The target was the regulatory protein GemA from Ignavibacteria.

Target sequence: MSDVQKNISPVSNVQKAKIHIAKSQLNLSDEQYRDILSGFNNRFGNPCNSCTELNFQQAEALLRLFEKLGWKKQRKGVHLKYEIFTNRDPKFATPRQMRSIDALWNSTPNVREKTEEAMNKFIKRITGVDHISFLLASDVHKVIKAIKQL

Starting binder: SDYLPPGDEREVQRSLRAILAQIAALYRAGDDRALRKLVEELVPILNELPPSEFPEERAAAARWLVIVESQ

Modelled complex:
């Protein structure tokens, strides 16, 4: 009886964020969402009314159900470097621009340290930003030009 | 480029802020493995959100990504 409860962690903050994103992307109404939640029993044995009542394993099961309903898998995963920055303010360098700088850095013979740390220090000297992820799209050409002049 | 309904937006924001607080706590504790894992879980979440929303949380996550990737 009590041993089952000892091993069950509550829903995580990551899982709660994913659940609400999935609900929105699947266009589930609040009623549909609550109907789905009611298929899970909370720690008291009653139907869940909120995702906060789920344990970790139940939240994973709900996320897998959302995936079966079409969530998240409609876009194929892309394992390209910097792709995590695709959906941000367009004033920032795009993933393609970031990959171009990265590729140029690593293919330039006069670059002694072909590491991200050295690249970001170089970017900071040219543009003042601490990391390529903060680079403005308008400054990409400055960085490329500077690397080519090494 | 769909926006979140207001209720879902609020819950996502609360969750993002809680994740960022957890990340900061792991960093202070020196738990670099758990820190990296949590940052790497946070980033895909932000990638699926409208790019104009949650700018403060995005900026914080980007700073943590720099820390993790510099390790």

Every structure and binding outcome described here was computed, and none was measured.

The first trial changed binder Asp8 to Ser and Ile45 to Trp. Asp8, in the first helix, had hydrogen-bonded to target His20 and formed a salt bridge with Lys23; Ile45, in the second, had rested on target Val14 and Ala17. The prediction was that the pair greatly weakened binding. No reliable binding mode emerged, perhaps because Ser lacked the charge or Trp was too bulky.

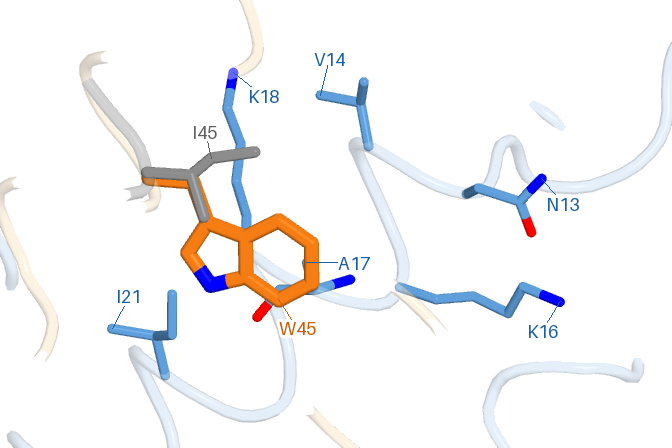
Ile45 to Trp, overlaid on the earlier pose near target Val14, Ala17 and Lys18, with the old side chain gray, the new one orange and target residues blue. The close-ups each come from a single predicted structure, whose polar contacts are dashed; the text goes by what most predictions agree on, which may be fewer bonds.

The next trial made Glu48 to Tyr and Val66 to Ala. Glu48, in the second helix, had only grazed target Ile21, Gln25 and Lys72; Val66, in the third, had met target His131 and Phe134. The modelled complex appeared far more stable than the starting one, and this design became the running best. Tyr48 packed against target Ile21 and Trp71 and made a backbone hydrogen bond with Gln25, while Ala66 had no lasting contact. An aromatic ring probably suited that nonpolar patch better than a carboxylate, though neither replacement was tested alone.

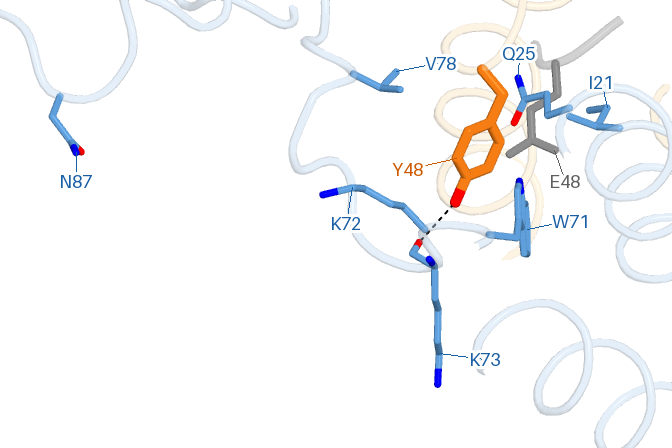
Glu48 to Tyr, with target Ile21, Gln25 and Trp71.

Glu11 to Leu came with Leu65 to Asp. Glu11, in the first helix, had lain against target His20; Leu65, in the third, had no consistent partner. Compared with the running best, predicted binding was judged much worse. Leu11 still met target His20 and Asp65 stayed unengaged, but binder Asp8 lost its hydrogen bond to that histidine. Asp, a poor helix former, may also have unsettled the third helix.

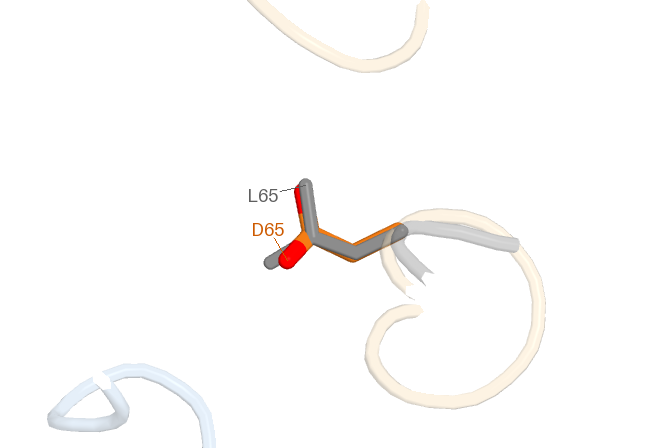
Leu65 to Asp, with the old binder overlaid on the new pose and no target residue near enough to draw.

Ile45 to Tyr was paired with Arg63 to Phe. Ile45 had contacted target Val14, Ala17 and Lys18, whereas Arg63, in the third helix, had held no contact. This binder was predicted to underperform the running best by a wide margin. It could not be placed with confidence, suggesting, as with Trp, that position 45 had little room for a ring.

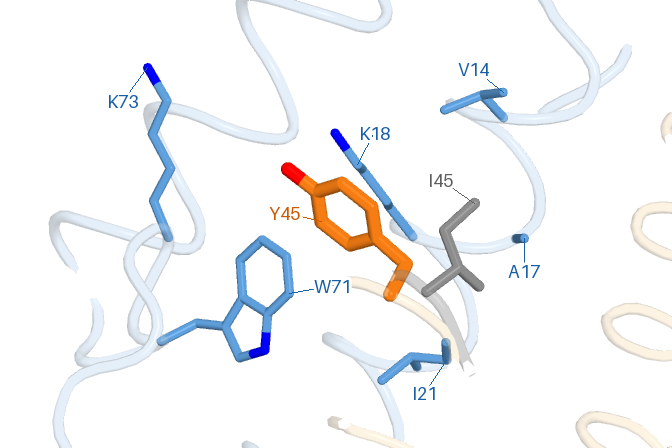
Ile45 to Tyr, overlaid on the earlier pose beside target Val14, Ala17 and Lys18.

The fifth trial combined Leu4 to Tyr and Gln22 to Leu. Leu4, in the opening loop, had brushed target His20, Ile21 and Ser24; Gln22, in the first helix, had hydrogen-bonded to target Asn13. The variant was expected to bind far worse. Its placement was uncertain, and leucine's inability to make that side-chain hydrogen bond was one plausible cause.

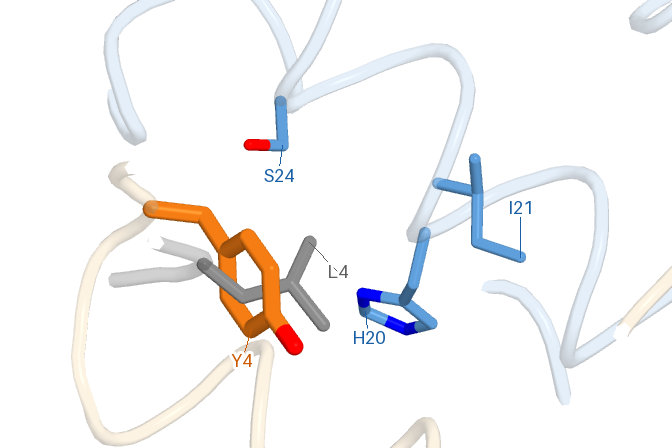
Leu4 to Tyr, overlaid on the earlier pose beside target His20, Ile21 and Ser24.

Ser15 to Tyr and Pro44 to Trp followed. Ser15, in the first helix, had sat against target Ala17; Pro44, in the second, had no regular partner. The binder was predicted to attach much less firmly. Tyr15 reached target Lys16, Ala17 and His20, and Trp44 hydrogen-bonded to target Gln74 and met Ile84, Phe85 and Thr86. However, the binder shifted, and its Tyr48 left target Ile21 and Trp71. The new contacts apparently displaced more useful ones.

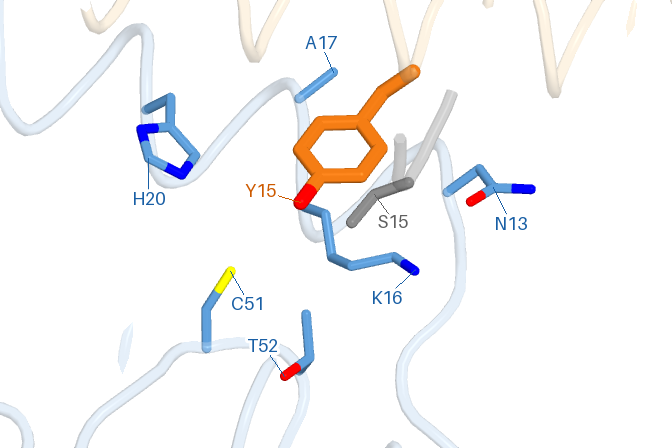
Ser15 to Tyr, with target Lys16, Ala17 and His20.

Another trial made Ser15 to Gly and Asn47 to Gly. Ser15 had touched target Ala17, while Asn47, in the second helix, had no stable contact. The calculations suggested that this sharply weakened binding. Gly15 scarcely reached target Ala17, and in a shifted pose binder Ile45 left that residue too. Binder Asp8 traded its hydrogen bond to target His20 for one to Ser24, nearing the like-charged Asp30. Two flexible glycines may have loosened the helices.

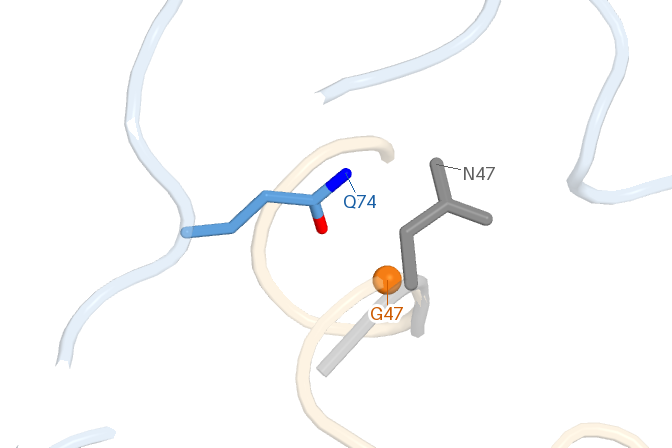
Asn47 to Gly near target Gln74, with the old binder overlaid on the new pose.

Leu4 to Val and Asp8 to Pro altered the light loop contact and the link to target His20 and Lys23. The computed complex appeared far less stable than the running best. Val4 kept no contact, and Pro8 only skimmed target Lys23 and Ser24. Losing both the hydrogen bond and the salt bridge was the likeliest explanation.

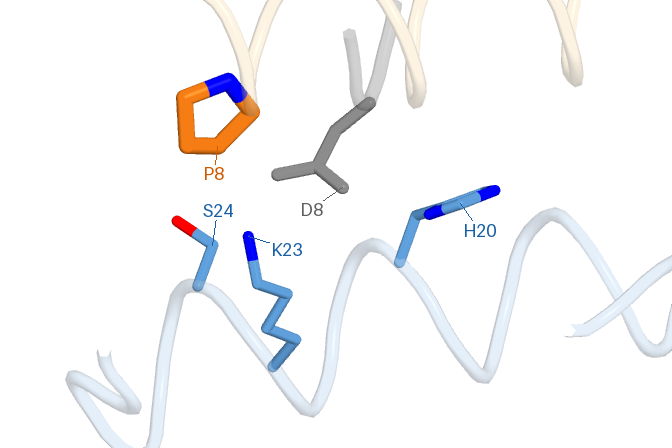
Asp8 to Pro, with target His20, Lys23 and Ser24.

The ninth trial made Ile19 to Leu and Tyr48 to Trp. Ile19, in the first helix, had covered target Asn13 and Val14; Tyr48 had engaged target Ile21, Gln25 and Trp71. Modelled binding was judged far worse than for the running best. Both residues kept those partners and Trp48 added target Lys18, but binder Asp8 lost its hydrogen bond to target His20. Altered shapes may have disturbed the fit, though the contacts hardly explained so large a drop.

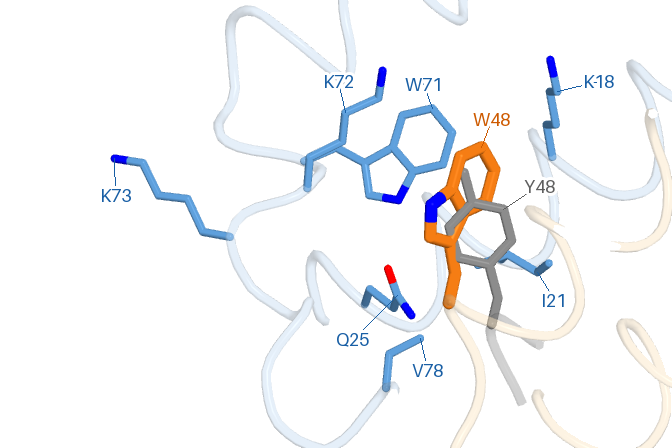
Tyr48 to Trp, with target Lys18, Ile21, Gln25 and Trp71.

Tyr3 to Lys, in the opening loop, and Glu41 to Lys, in the second helix, replaced residues that had lightly touched target Ser24 and Val14, respectively. This binder was predicted to fall far short of the running best. Lys3 made no lasting contact and Lys41 still grazed target Val14. The contacts explained little, but the lysine-rich target helix may have repelled the added positive charge.

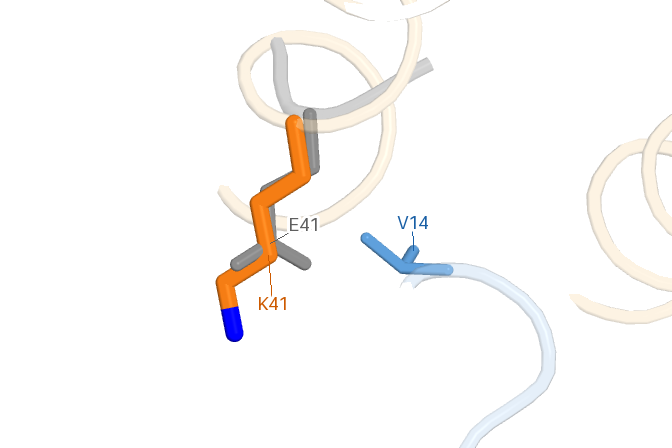
Glu41 to Lys, with target Val14.

Ser15 to Lys and Ala18 to Lys changed first-helix residues that had rested on target Ala17 and Asn13, respectively. The variant was computed to bind much worse. No dependable pose was found; long, positive side chains probably fitted poorly so close to target Lys16.

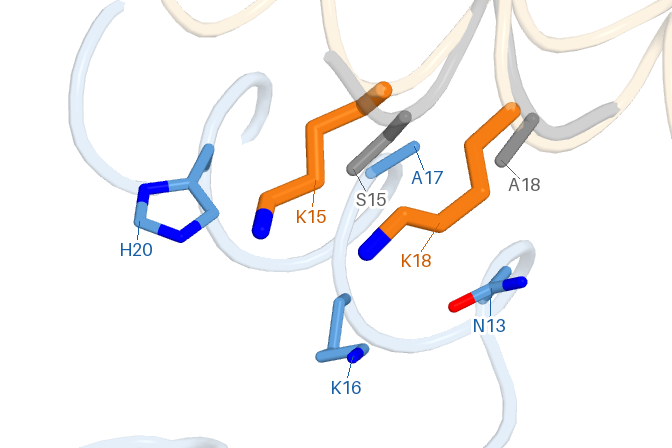
Ser15 to Lys and Ala18 to Lys, with target Asn13, Lys16, Ala17 and His20.

The twelfth trial combined Pro5 to Ser and Asn47 to Gly. Pro5, in the opening loop, had just reached target Ser24; Asn47 had no steady partner. The binder was expected to attach more firmly, and it became the running best. Ser5 made a backbone hydrogen bond with target Ser24, binder Leu4 settled onto target Ile21 and Ser24, and binder Asp8 gained packing against target His20. Gly47 only brushed target Val78 and Leu80. Removing proline may have freed the loop to lie closer, although neither replacement was isolated.

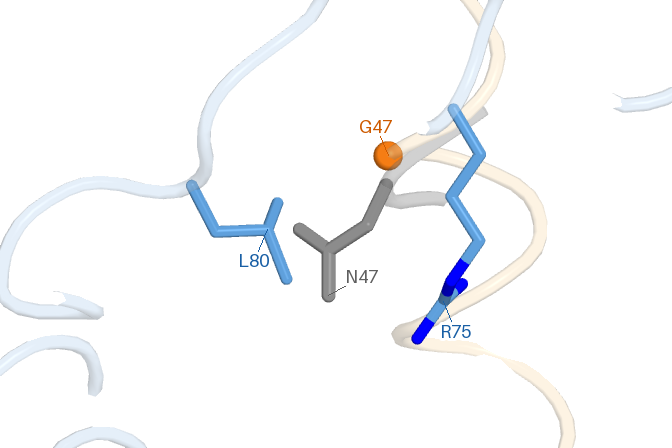
Asn47 to Gly, with target Arg75 and Leu80.

Leu4 to Phe and Ser15 to Pro came next. Leu4 had lain on target Ile21 and Ser24, and binder Ser15 on target Ala17. The prediction was that they weakened binding. Phe4 kept only target Ser24, while Pro15 met target Asn13, Lys16 and Ala17. The binder moved, breaking the hydrogen bonds from its Ser5 and Asp8. Proline may have distorted the helix, or the ring displaced the loop.

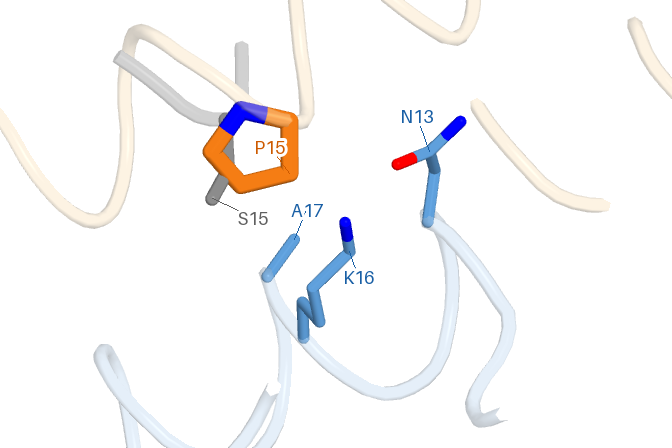
Ser15 to Pro, with target Asn13, Lys16 and Ala17.

Asp8 to Leu accompanied Ile19 to Gln. Asp8 had engaged target His20, Lys23 and Ser24, and binder Ile19 had covered target Asn13 and Val14. The predicted complex appeared much less stable than the running best. It had no trustworthy arrangement, plausibly because a charged anchor became nonpolar while a nonpolar contact became polar.

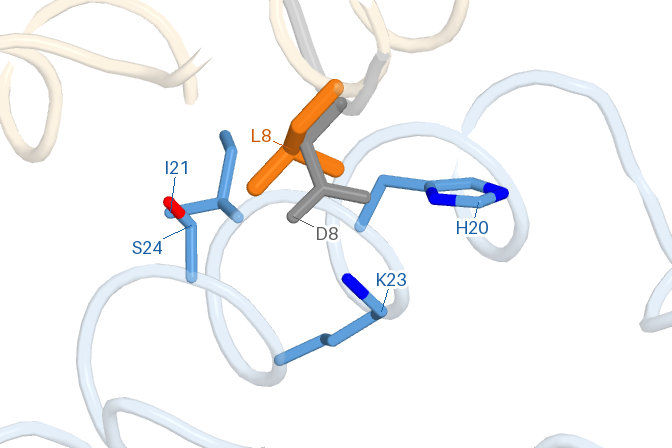
Asp8 to Leu, overlaid on the earlier pose beside target His20, Lys23 and Ser24.

Leu4 to Tyr returned alongside Glu69 to Tyr. Leu4 had contacted target Ile21 and Ser24; Glu69, in the third helix, had formed a salt bridge with target Arg96. Predicted binding was judged far worse than for the running best. Tyr4 lost contact and Tyr69 met target His131. In the shifted pose, binder Ser5 and Asp8 lost their hydrogen bonds, and Asp8 approached target Asp30. Both ends of the interface had probably been loosened.

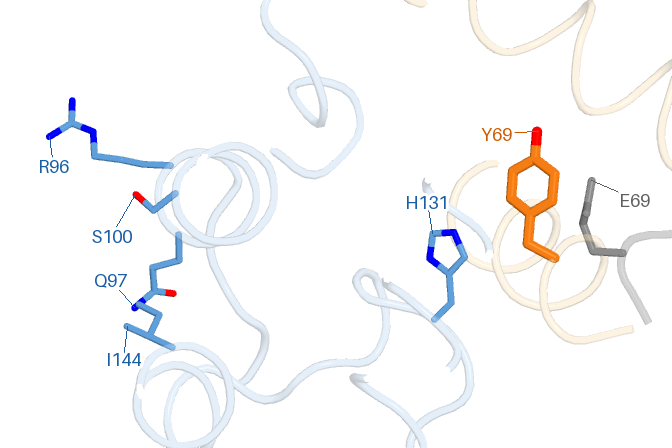
Glu69 to Tyr, with target Arg96, Ser100 and His131.

Ser15 to Lys was then tried with Ile67 to Trp. Ser15 had faced target Ala17; Ile67, in the third helix, had grazed target Lys148. This binder was modelled to underperform the running best badly. Lys15 touched target Lys16 and Ala17, Trp67 found no partner, and a shift pulled binder Ala18 off target Asn13. Crowding and charge repulsion at position 15 again seemed likely.

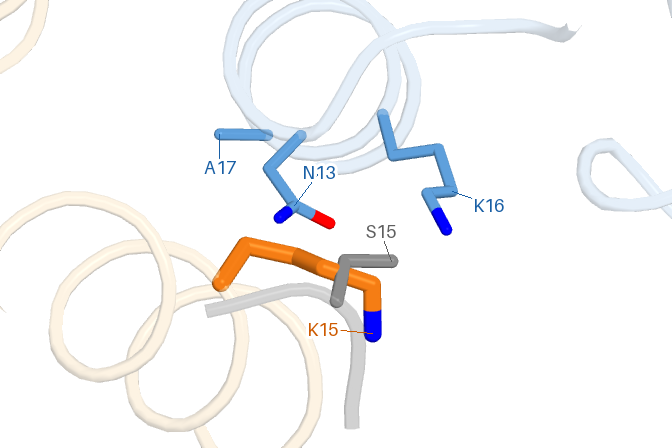
Ser15 to Lys, with target Asn13, Lys16 and Ala17.

Leu38 to Phe was combined with Tyr48 to Val. Leu38, in the second helix, had skimmed target Val14; Tyr48 had engaged target Lys18, Ile21, Gln25 and Trp71. The variant was predicted to bind worse. The pose shifted and Phe38 held no contact. Val48 kept target Ile21 and Gln25 but exchanged Lys18 and Trp71 for Lys73 and Gln74, suggesting that valine was too short to span the original patch.

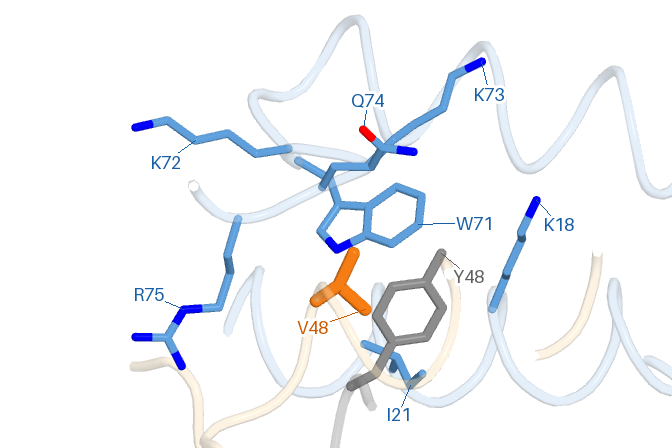
Tyr48 to Val, with target Ile21, Trp71, Lys73 and Gln74.

The best design overall came from the twelfth trial and carried Pro5 to Ser, Asn47 to Gly, Glu48 to Tyr and Val66 to Ala. Its interface was confidently modelled, and its predicted binding was far better than the starting binder's.

Final binder: SDYLSPGDEREVQRSLRAILAQIAALYRAGDDRALRKLVEELVPILGYLPPSEFPEERAAAARWLAIVESQ

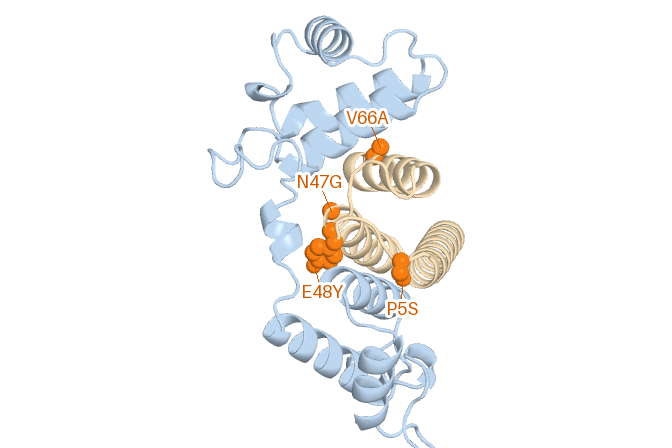
The whole final complex, with the target pale blue, the binder pale orange and the side chains that differ from the start as orange spheres.

The predictions favored a binder that followed the target helix from Asn13 to Gln25, although paired replacements left each position's role an inference. The preferred polar anchors were Asp at binder position 8 for target His20 and Lys23, Gln at 22 for target Asn13, and Ser at 5 for a backbone hydrogen bond with target Ser24. Packing favored small residues at binder positions 15 and 18, Leu at 4, Ile at 19 and 45, and Tyr at 48 across target Lys18, Ile21 and Trp71. On a second target helix, Arg96 paired with binder Glu40 and Glu69, while binder Ala62, Leu65 and Ala66 met target Ala103, Ser100 and Leu104, respectively. The predictions disfavored designs that removed binder Asp8, put rings at 4 or 45, placed Trp or Val at 48, used Gly, Pro or a large residue at 15, or added lysines facing this already positive surface.